Designing a minibinder against a DUF6292 family protein

The target is a DUF6292 family protein from an unclassified Amycolatopsis, or possibly one domain of it: MSILIDFGRDTEFSFERGLRGYVAAVARAVGVGLESCTLDAGTPAAAYIALDWRLTRFPGHDLALVWDETHGWAAAIEDADGATVLTYLGGSVLPEPRAVVRFLAAVRAGDPDAGTLAAPALREPGDHEELLATLVH

The starting design is an 84-residue minibinder: SNDEDKAENLRGMRRILESLLRNIQRALKRDGHLMTEEQKATARELIRQAEDALAHARSYRDIRRAVRAINRDFVALVESVARN

In silico complex, binder last:
Amino acid sequence: MSILIDFGRDTEFSFERGLRGYVAAVARAVGVGLESCTLDAGTPAAAYIALDWRLTRFPGHDLALVWDETHGWAAAIEDADGATVLTYLGGSVLPEPRAVVRFLAAVRAGDPDAGTLAAPALREPGDHEELLATLVH
Amino acid sequence: SNDEDKAENLRGMRRILESLLRNIQRALKRDGHLMTEEQKATARELIRQAEDALAHARSYRDIRRAVRAINRDFVALVESVARN
Repeated sequence: MSILIDFGRDTEFSFERGLRGYVAAVARAVGVGLESCTLDAGTPAAAYIALDWRLTRFPGHDLALVWDETHGWAAAIEDADGATVLTYLGGSVLPEPRAVVRFLAAVRAGDPDAGTLAAPALREPGDHEELLATLVH
Repeated sequence: SNDEDKAENLRGMRRILESLLRNIQRALKRDGHLMTEEQKATARELIRQAEDALAHARSYRDIRRAVRAINRDFVALVESVARN
């Protein structure tokens, strides 16, 4: 009887539960646990995964994966004043976790083709029924 | 501008903290009957910490520190309840 497990079984599929499961899967694939993940299932929906390592070229900054429902995943560095996106993955707003792993590896390698500097407009925010359908497939 | 970027970053981290607070409140409400009194006291303390940070923290760093600490302790609480 887990709060997380029973919470999911007591309701119909909900956007928040689906997003949480997806973000957890991405976190596991990139090597961190749930303690490193937070999300906001509002509009626009957003998620954040804190990583345990830094890019060699930004040694004074923590590294994170950030996600929102319009722009998808991005790699960001953090300091005292906020977060700065380095590059956006692009493509699908909800790529398979392995695609995020490959993206992060390319960012770590300094690959100029890892992503795009401009924030991609992958979808309009809202219509979480549409987004949820993607999450459950 | 740099000031608008800082304000946007701050607002985003505050929304994340608000979502975390709601999740703890829901867990206490739905699963409090499965918790020991110590576990319920832990949940209430995490709620207080989140509310305090929302009311008083003024910088991105302070809010982010609160989010990371509270989330870590909330995950540990959920795991401990599962082992009851």

The binder lays helices 1 and 3 across target strands that carry T38, D40, Y48 and E78. Binder K6, N9 and Y60 gather around the target's turn at A80 to G82, while the far end of the binder meets target I3, L4 and F7. All structures here are computed, and each change in binding is a prediction model's assessment of the interface, not a measurement. Each step mutates the working design, meaning the best variant so far.

1. What happens if helix 3 gives up two arginines through R61K+R68V? The pair is predicted to weaken binding. Binder K61 still rests against target A80 but lacks the backbone hydrogen bond that R61 makes there, and position 68 only grazes the target with either side chain. The lost bond may matter, though the two mutations cannot be separated. The start remains the working design.

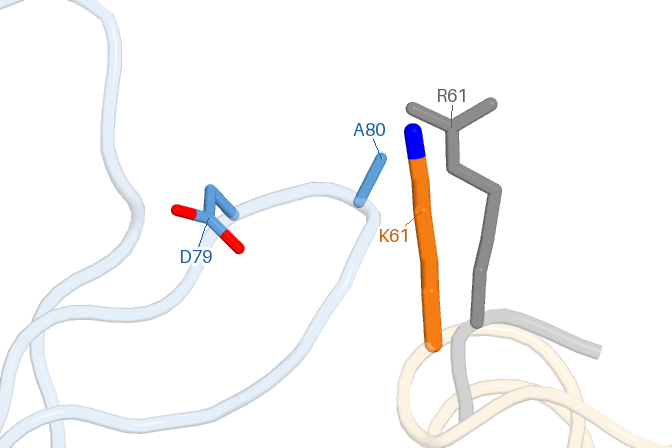
R61K beside target D79 and A80, with the old side chain gray, the new one orange and target residues blue. Dashes in these pictures mark polar contacts in a single prediction; the text counts only contacts that most of the models share.

2. How does K6M, early in helix 1, fare? Predicted binding hardly moves. Methionine gives up lysine's salt bridge to target D81 but still lies against that residue, which suggests that this charge pair adds little. We keep K6.

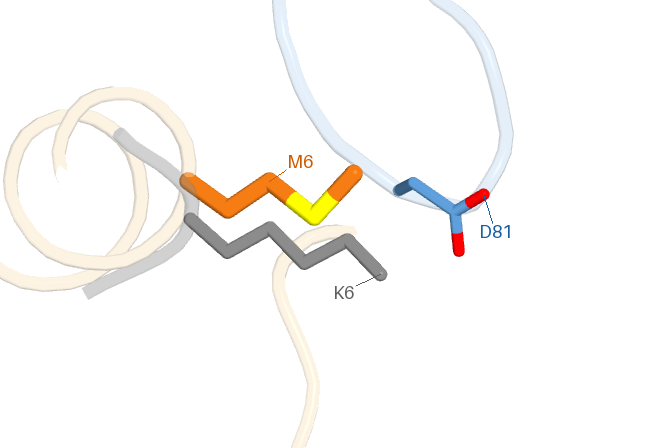
K6M next to target D81.

3. And R30I+D31G, at the other end of that helix? This variant is expected to bind about as well as the start. Isoleucine takes over arginine's packing against target F7, while glycine loses aspartate's contact with target I3. This edge of the site appears tolerant, and the working design stays as it is.

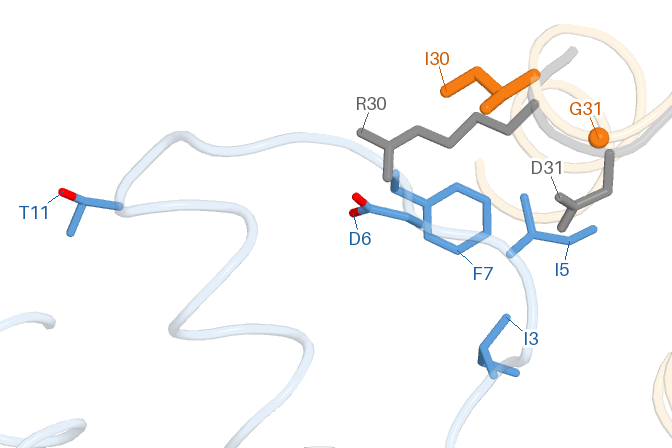
R30I+D31G among target I3, I5, D6, F7 and T11.

4. What does Y60G do in helix 3? It is predicted to impair binding severely. The tyrosine hydrogen-bonds to target E78 and lies against target D81 and G82; with glycine, the binder can no longer be placed reliably. Removing the side chain probably takes away an anchor and may loosen the helix too. Y60 stays.

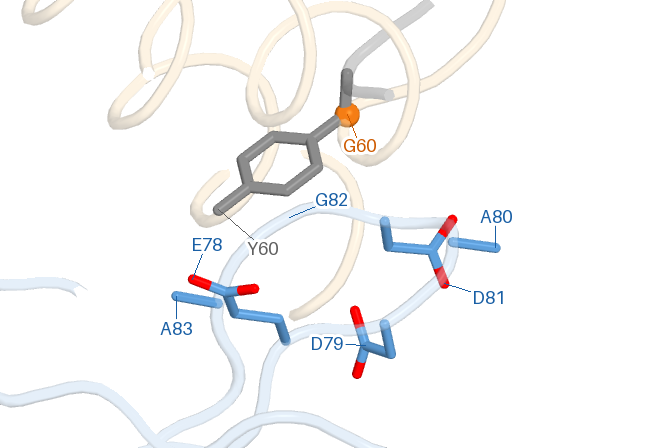
Y60G against the target stretch from E78 to A83.

5. Suppose we reverse a charge in helix 1 and add one in helix 3, with R15E+Y60R? We get what is expected to be a far weaker binder, with no dependable pose, and set it aside. Binder R15 forms a salt bridge with target D40, which glutamate would plausibly repel, and arginine may be a poor substitute for the ring of Y60. Either mutation could be responsible.

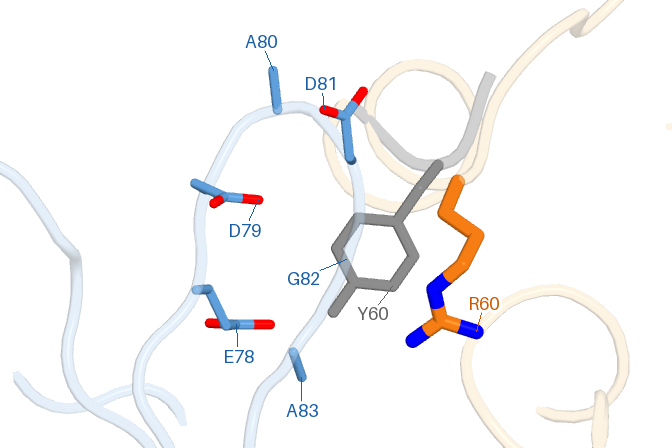
Y60R laid onto the earlier design's pose, near target E78 to A83.

6. What comes of N9M in helix 1? It is predicted to strengthen binding greatly. Asparagine touches target G82 and hydrogen-bonds to the backbone of target A83, whereas methionine packs against A83. Binder Y60 also settles against target E78 and A83, and binder K6 pairs with target D79. A flexible nonpolar side chain seems to seat this region better than an amide does. M9 enters the working design.

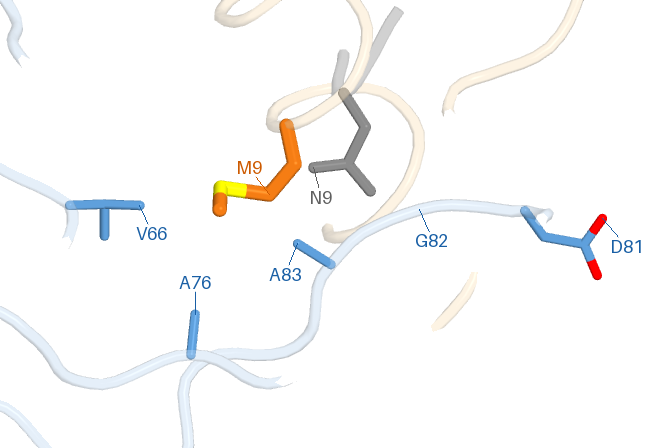
N9M with target V66, A76 and D81 to A83.

7. Now what about M9N+E18R, both in helix 1? Binding is predicted to weaken sharply. Binder N9 regains its hydrogen bond to target A83, but the packing of binder M13 on target Y48 and of binder Y60 on target E78 is lost. Position 18 has no lasting target contact either way, so, given step 6, the return to asparagine is the likely cause. Neither mutation is kept.

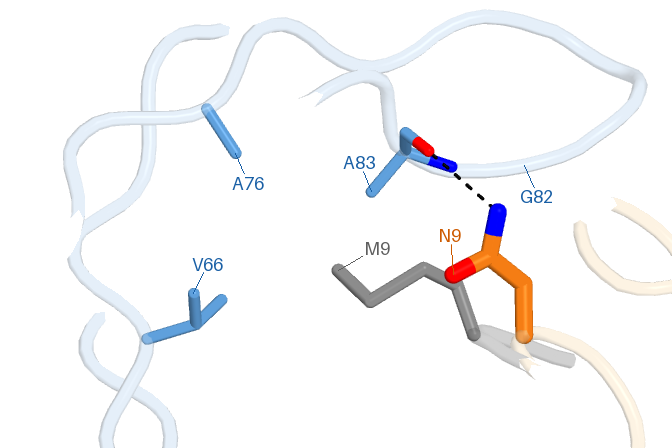
M9N with target V66, A76, G82 and A83.

8. Where does M13G+N23E, in the same helix, take us? It is predicted to impair binding heavily, and we leave it behind. Binder N23 only brushes target E16 and R20, while E23 forms a salt bridge with R20. Glycine, however, removes the packing of binder M13 on target Y48, and binder Y60 loses its hydrogen bond to target E78. Lost packing and a more flexible helix plausibly outweigh the new charge pair.

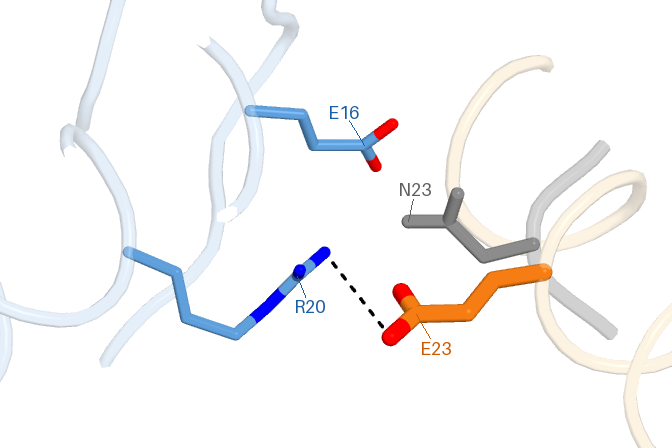
N23E facing target E16 and R20.

9. What if each contact helix takes a mutation, as in M13Y+V75D? The variant is expected to be a much weaker binder, and no trustworthy pose emerges. Tyrosine may be too bulky where binder M13 meets target Y48, and aspartate puts a charge where binder V75 rests on target L34 and the acidic E35. Both explanations are untested, and the working design stands.

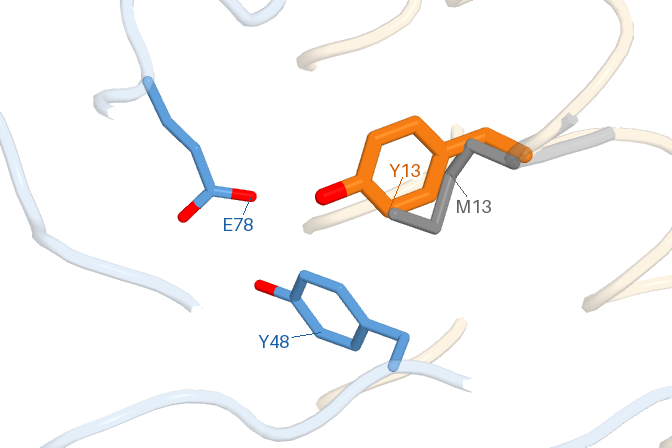
M13Y laid onto the earlier design's pose, beside target Y48 and E78.

10. How does helix 3 respond to two amides, R64N+R68Q? Together they are predicted to weaken binding substantially. Binder R64 forms salt bridges with target D62 and E78 and a hydrogen bond with target Y48; N64 offers only hydrogen bonds, to Y48 and E78. Position 68 trades packing on target A50 for a hydrogen bond to Y48. Removing both positive charges may leave this acidic patch poorly matched, so the pair is dropped.

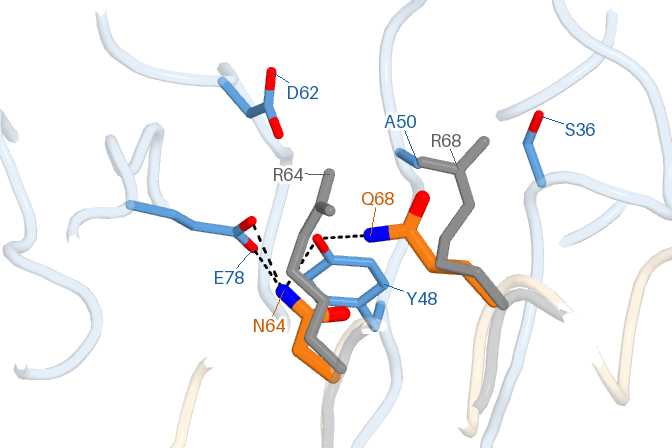
R64N+R68Q over target S36, Y48, A50, D62 and E78.

11. What follows from N23D+S59K, in helix 1 and the loop before helix 3? The pair is predicted to improve binding, and both join the working design. Unlike the loosely engaged asparagine, binder D23 forms a salt bridge with target R20 and touches target I5, despite the like charge of target E16 nearby. Position 59 only skims target A80 before and after. The contacts point to D23, although no variant isolates it.

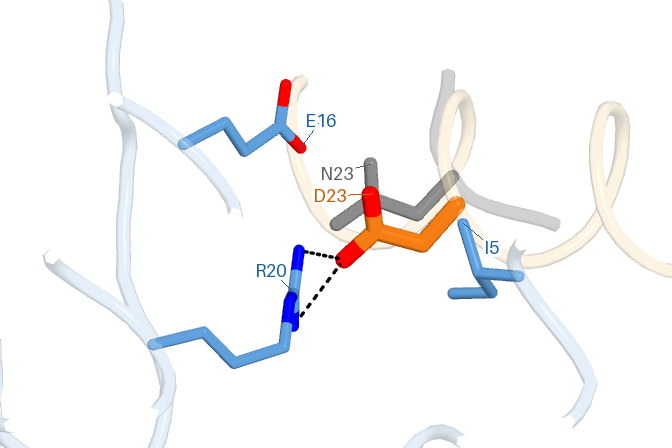
N23D near target I5, E16 and R20.

12. What would you expect of D23P+Y60F, in helices 1 and 3? A large weakening of binding is predicted. Proline loses the salt bridge to target R20 and tends to distort a helix. Phenylalanine keeps the ring against target E78 and D81 to A83, but has no hydroxyl to bond with E78. Either loss could matter, and neither mutation goes forward.

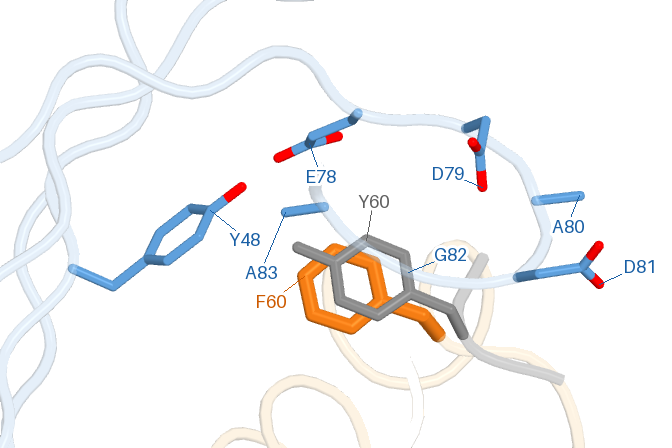
Y60F with target Y48 and E78 to A83.

13. And Y60L+R72K, both in helix 3? This is expected to be a far weaker binder. Lysine preserves arginine's contact with target E35. Leucine still reaches target G82 and A83, but loses tyrosine's hydrogen bond to target E78 and its packing on E78 and D81. Position 60 is thus the likelier cause, and we retain the working design.

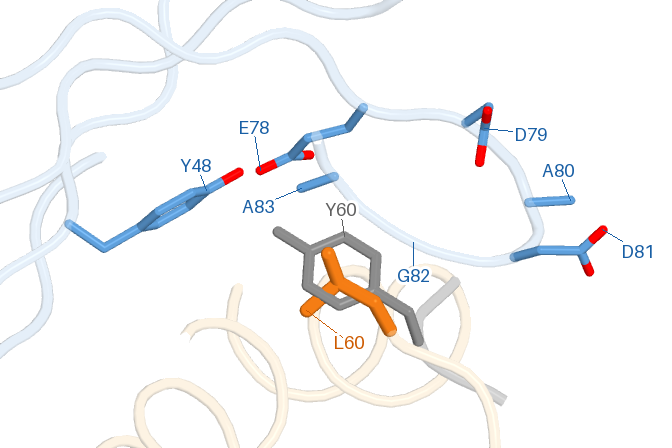
Y60L with target Y48 and E78 to A83.

14. How does M13L play out in helix 1? It is predicted to leave binding essentially unchanged. Leucine sits against target Y48 as methionine does, so a medium-sized nonpolar side chain seems sufficient. Elsewhere, binder I16 gains packing on target A46 and A47 while binder R15 loses its salt bridge to target D40, shifts that may cancel. M13 stays.

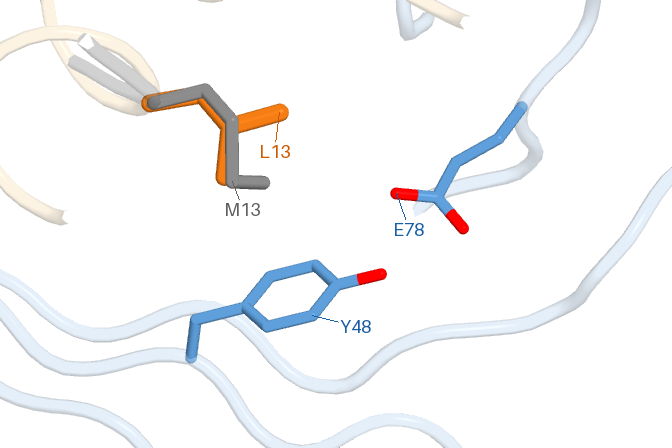
M13L beside target Y48 and E78.

15. What does the charge reversal R30D do late in helix 1? Expected binding stays about level. Arginine lies against target F7 and hydrogen-bonds to the backbone of target D6, whereas aspartate scarcely reaches target M1 and S2. Binder D31 picks up a hydrogen bond to S2. As in step 3, this edge looks forgiving, and R30 is retained.

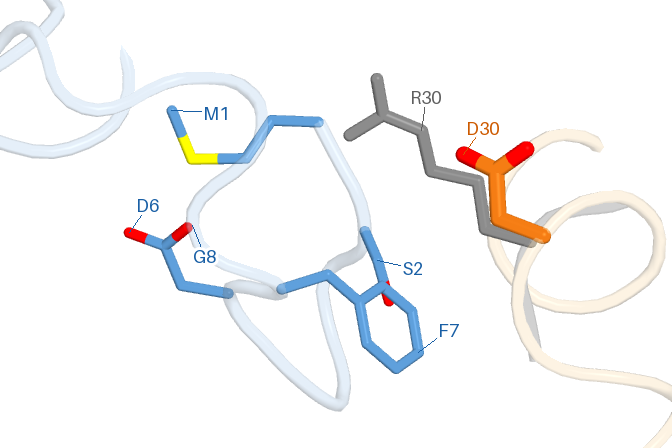
R30D near target M1, S2 and D6 to G8.

16. What about G12Q+R64N, in helices 1 and 3? The combination is predicted to strengthen binding and becomes the working design. Binder Q12 reaches target A46, where glycine has no stable contact. Binder N64 again gives up arginine's salt bridges and hydrogen-bonds to target Y48 and E78, but this time binder R68 is present and pairs with target D62. That handover may explain the contrast with step 10, though Q12 could also supply the gain.

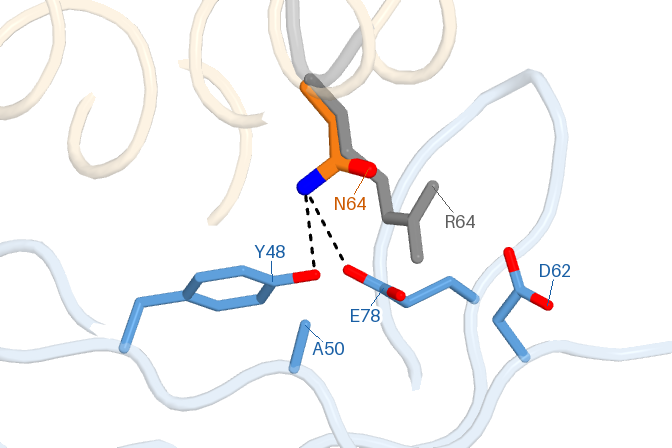
R64N among target Y48, A50, D62 and E78.

17. What happens when that helix 3 position takes a ring, with N64F? It is predicted to impair binding greatly. Phenylalanine contacts target Y48 and E78 but cannot replace asparagine's hydrogen bonds to them, and binder Y60 loses its own bond to E78 and its contact with target D81. The spot appears to need a hydrogen-bond donor, which both arginine and asparagine provide. N64 stays.

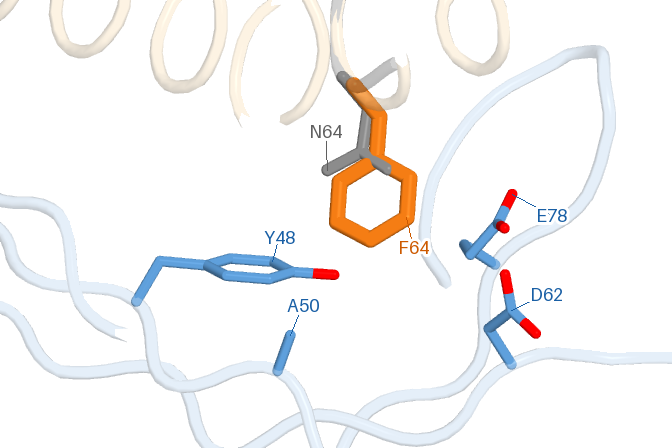
N64F among target Y48, A50, D62 and E78.

The best design overall comes from step 16, carries N9M+G12Q+N23D+S59K+R64N, and is expected to be a far stronger binder than the start: SNDEDKAEMLRQMRRILESLLRDIQRALKRDGHLMTEEQKATARELIRQAEDALAHARKYRDINRAVRAINRDFVALVESVARN

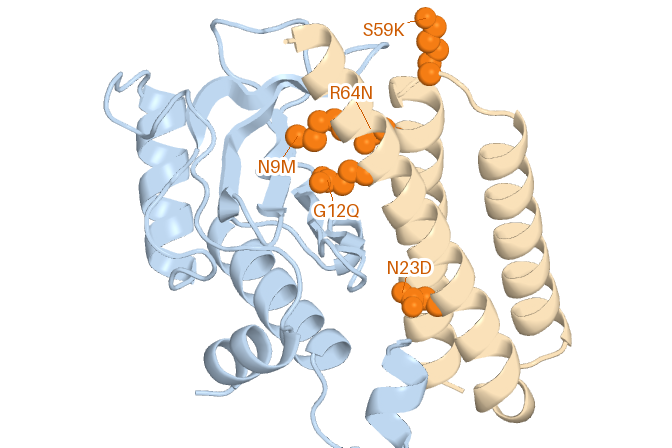
The whole final complex, with the target pale blue, the binder pale orange and side chains that differ from the start as orange spheres.

So what does this target want from a binder? The predictions favor a center built around target Y48 and E78 to A83. The clearest evidence, from single mutations, supports tyrosine at binder position 60, methionine at 9 against target V66 and A83, and a polar donor at 64. Position 13 accepts methionine or leucine against target Y48.

Paired mutations suggest, less firmly, glutamine at binder position 12, aspartate at 23 opposite target R20, and an arginine at 64 or 68 to meet target D62. In the confidently modelled final complex, binder K59 also pairs with target D81, binder R15 and R22 pair with target D40, and binder N71 and V75 hold the region around target L34 and E35, though none of these is tested alone. Binder positions 6, 30 and 31 tolerate the substitutions tried.

The predictions argue against glycine at binder position 60, asparagine at 9 and phenylalanine at 64. With the uncertainty that paired mutations bring, they also disfavor the other replacements tried for Y60, glycine or tyrosine at 13, proline at 23, acidic residues at 15 or 75, and removing the positive charge from both 64 and 68.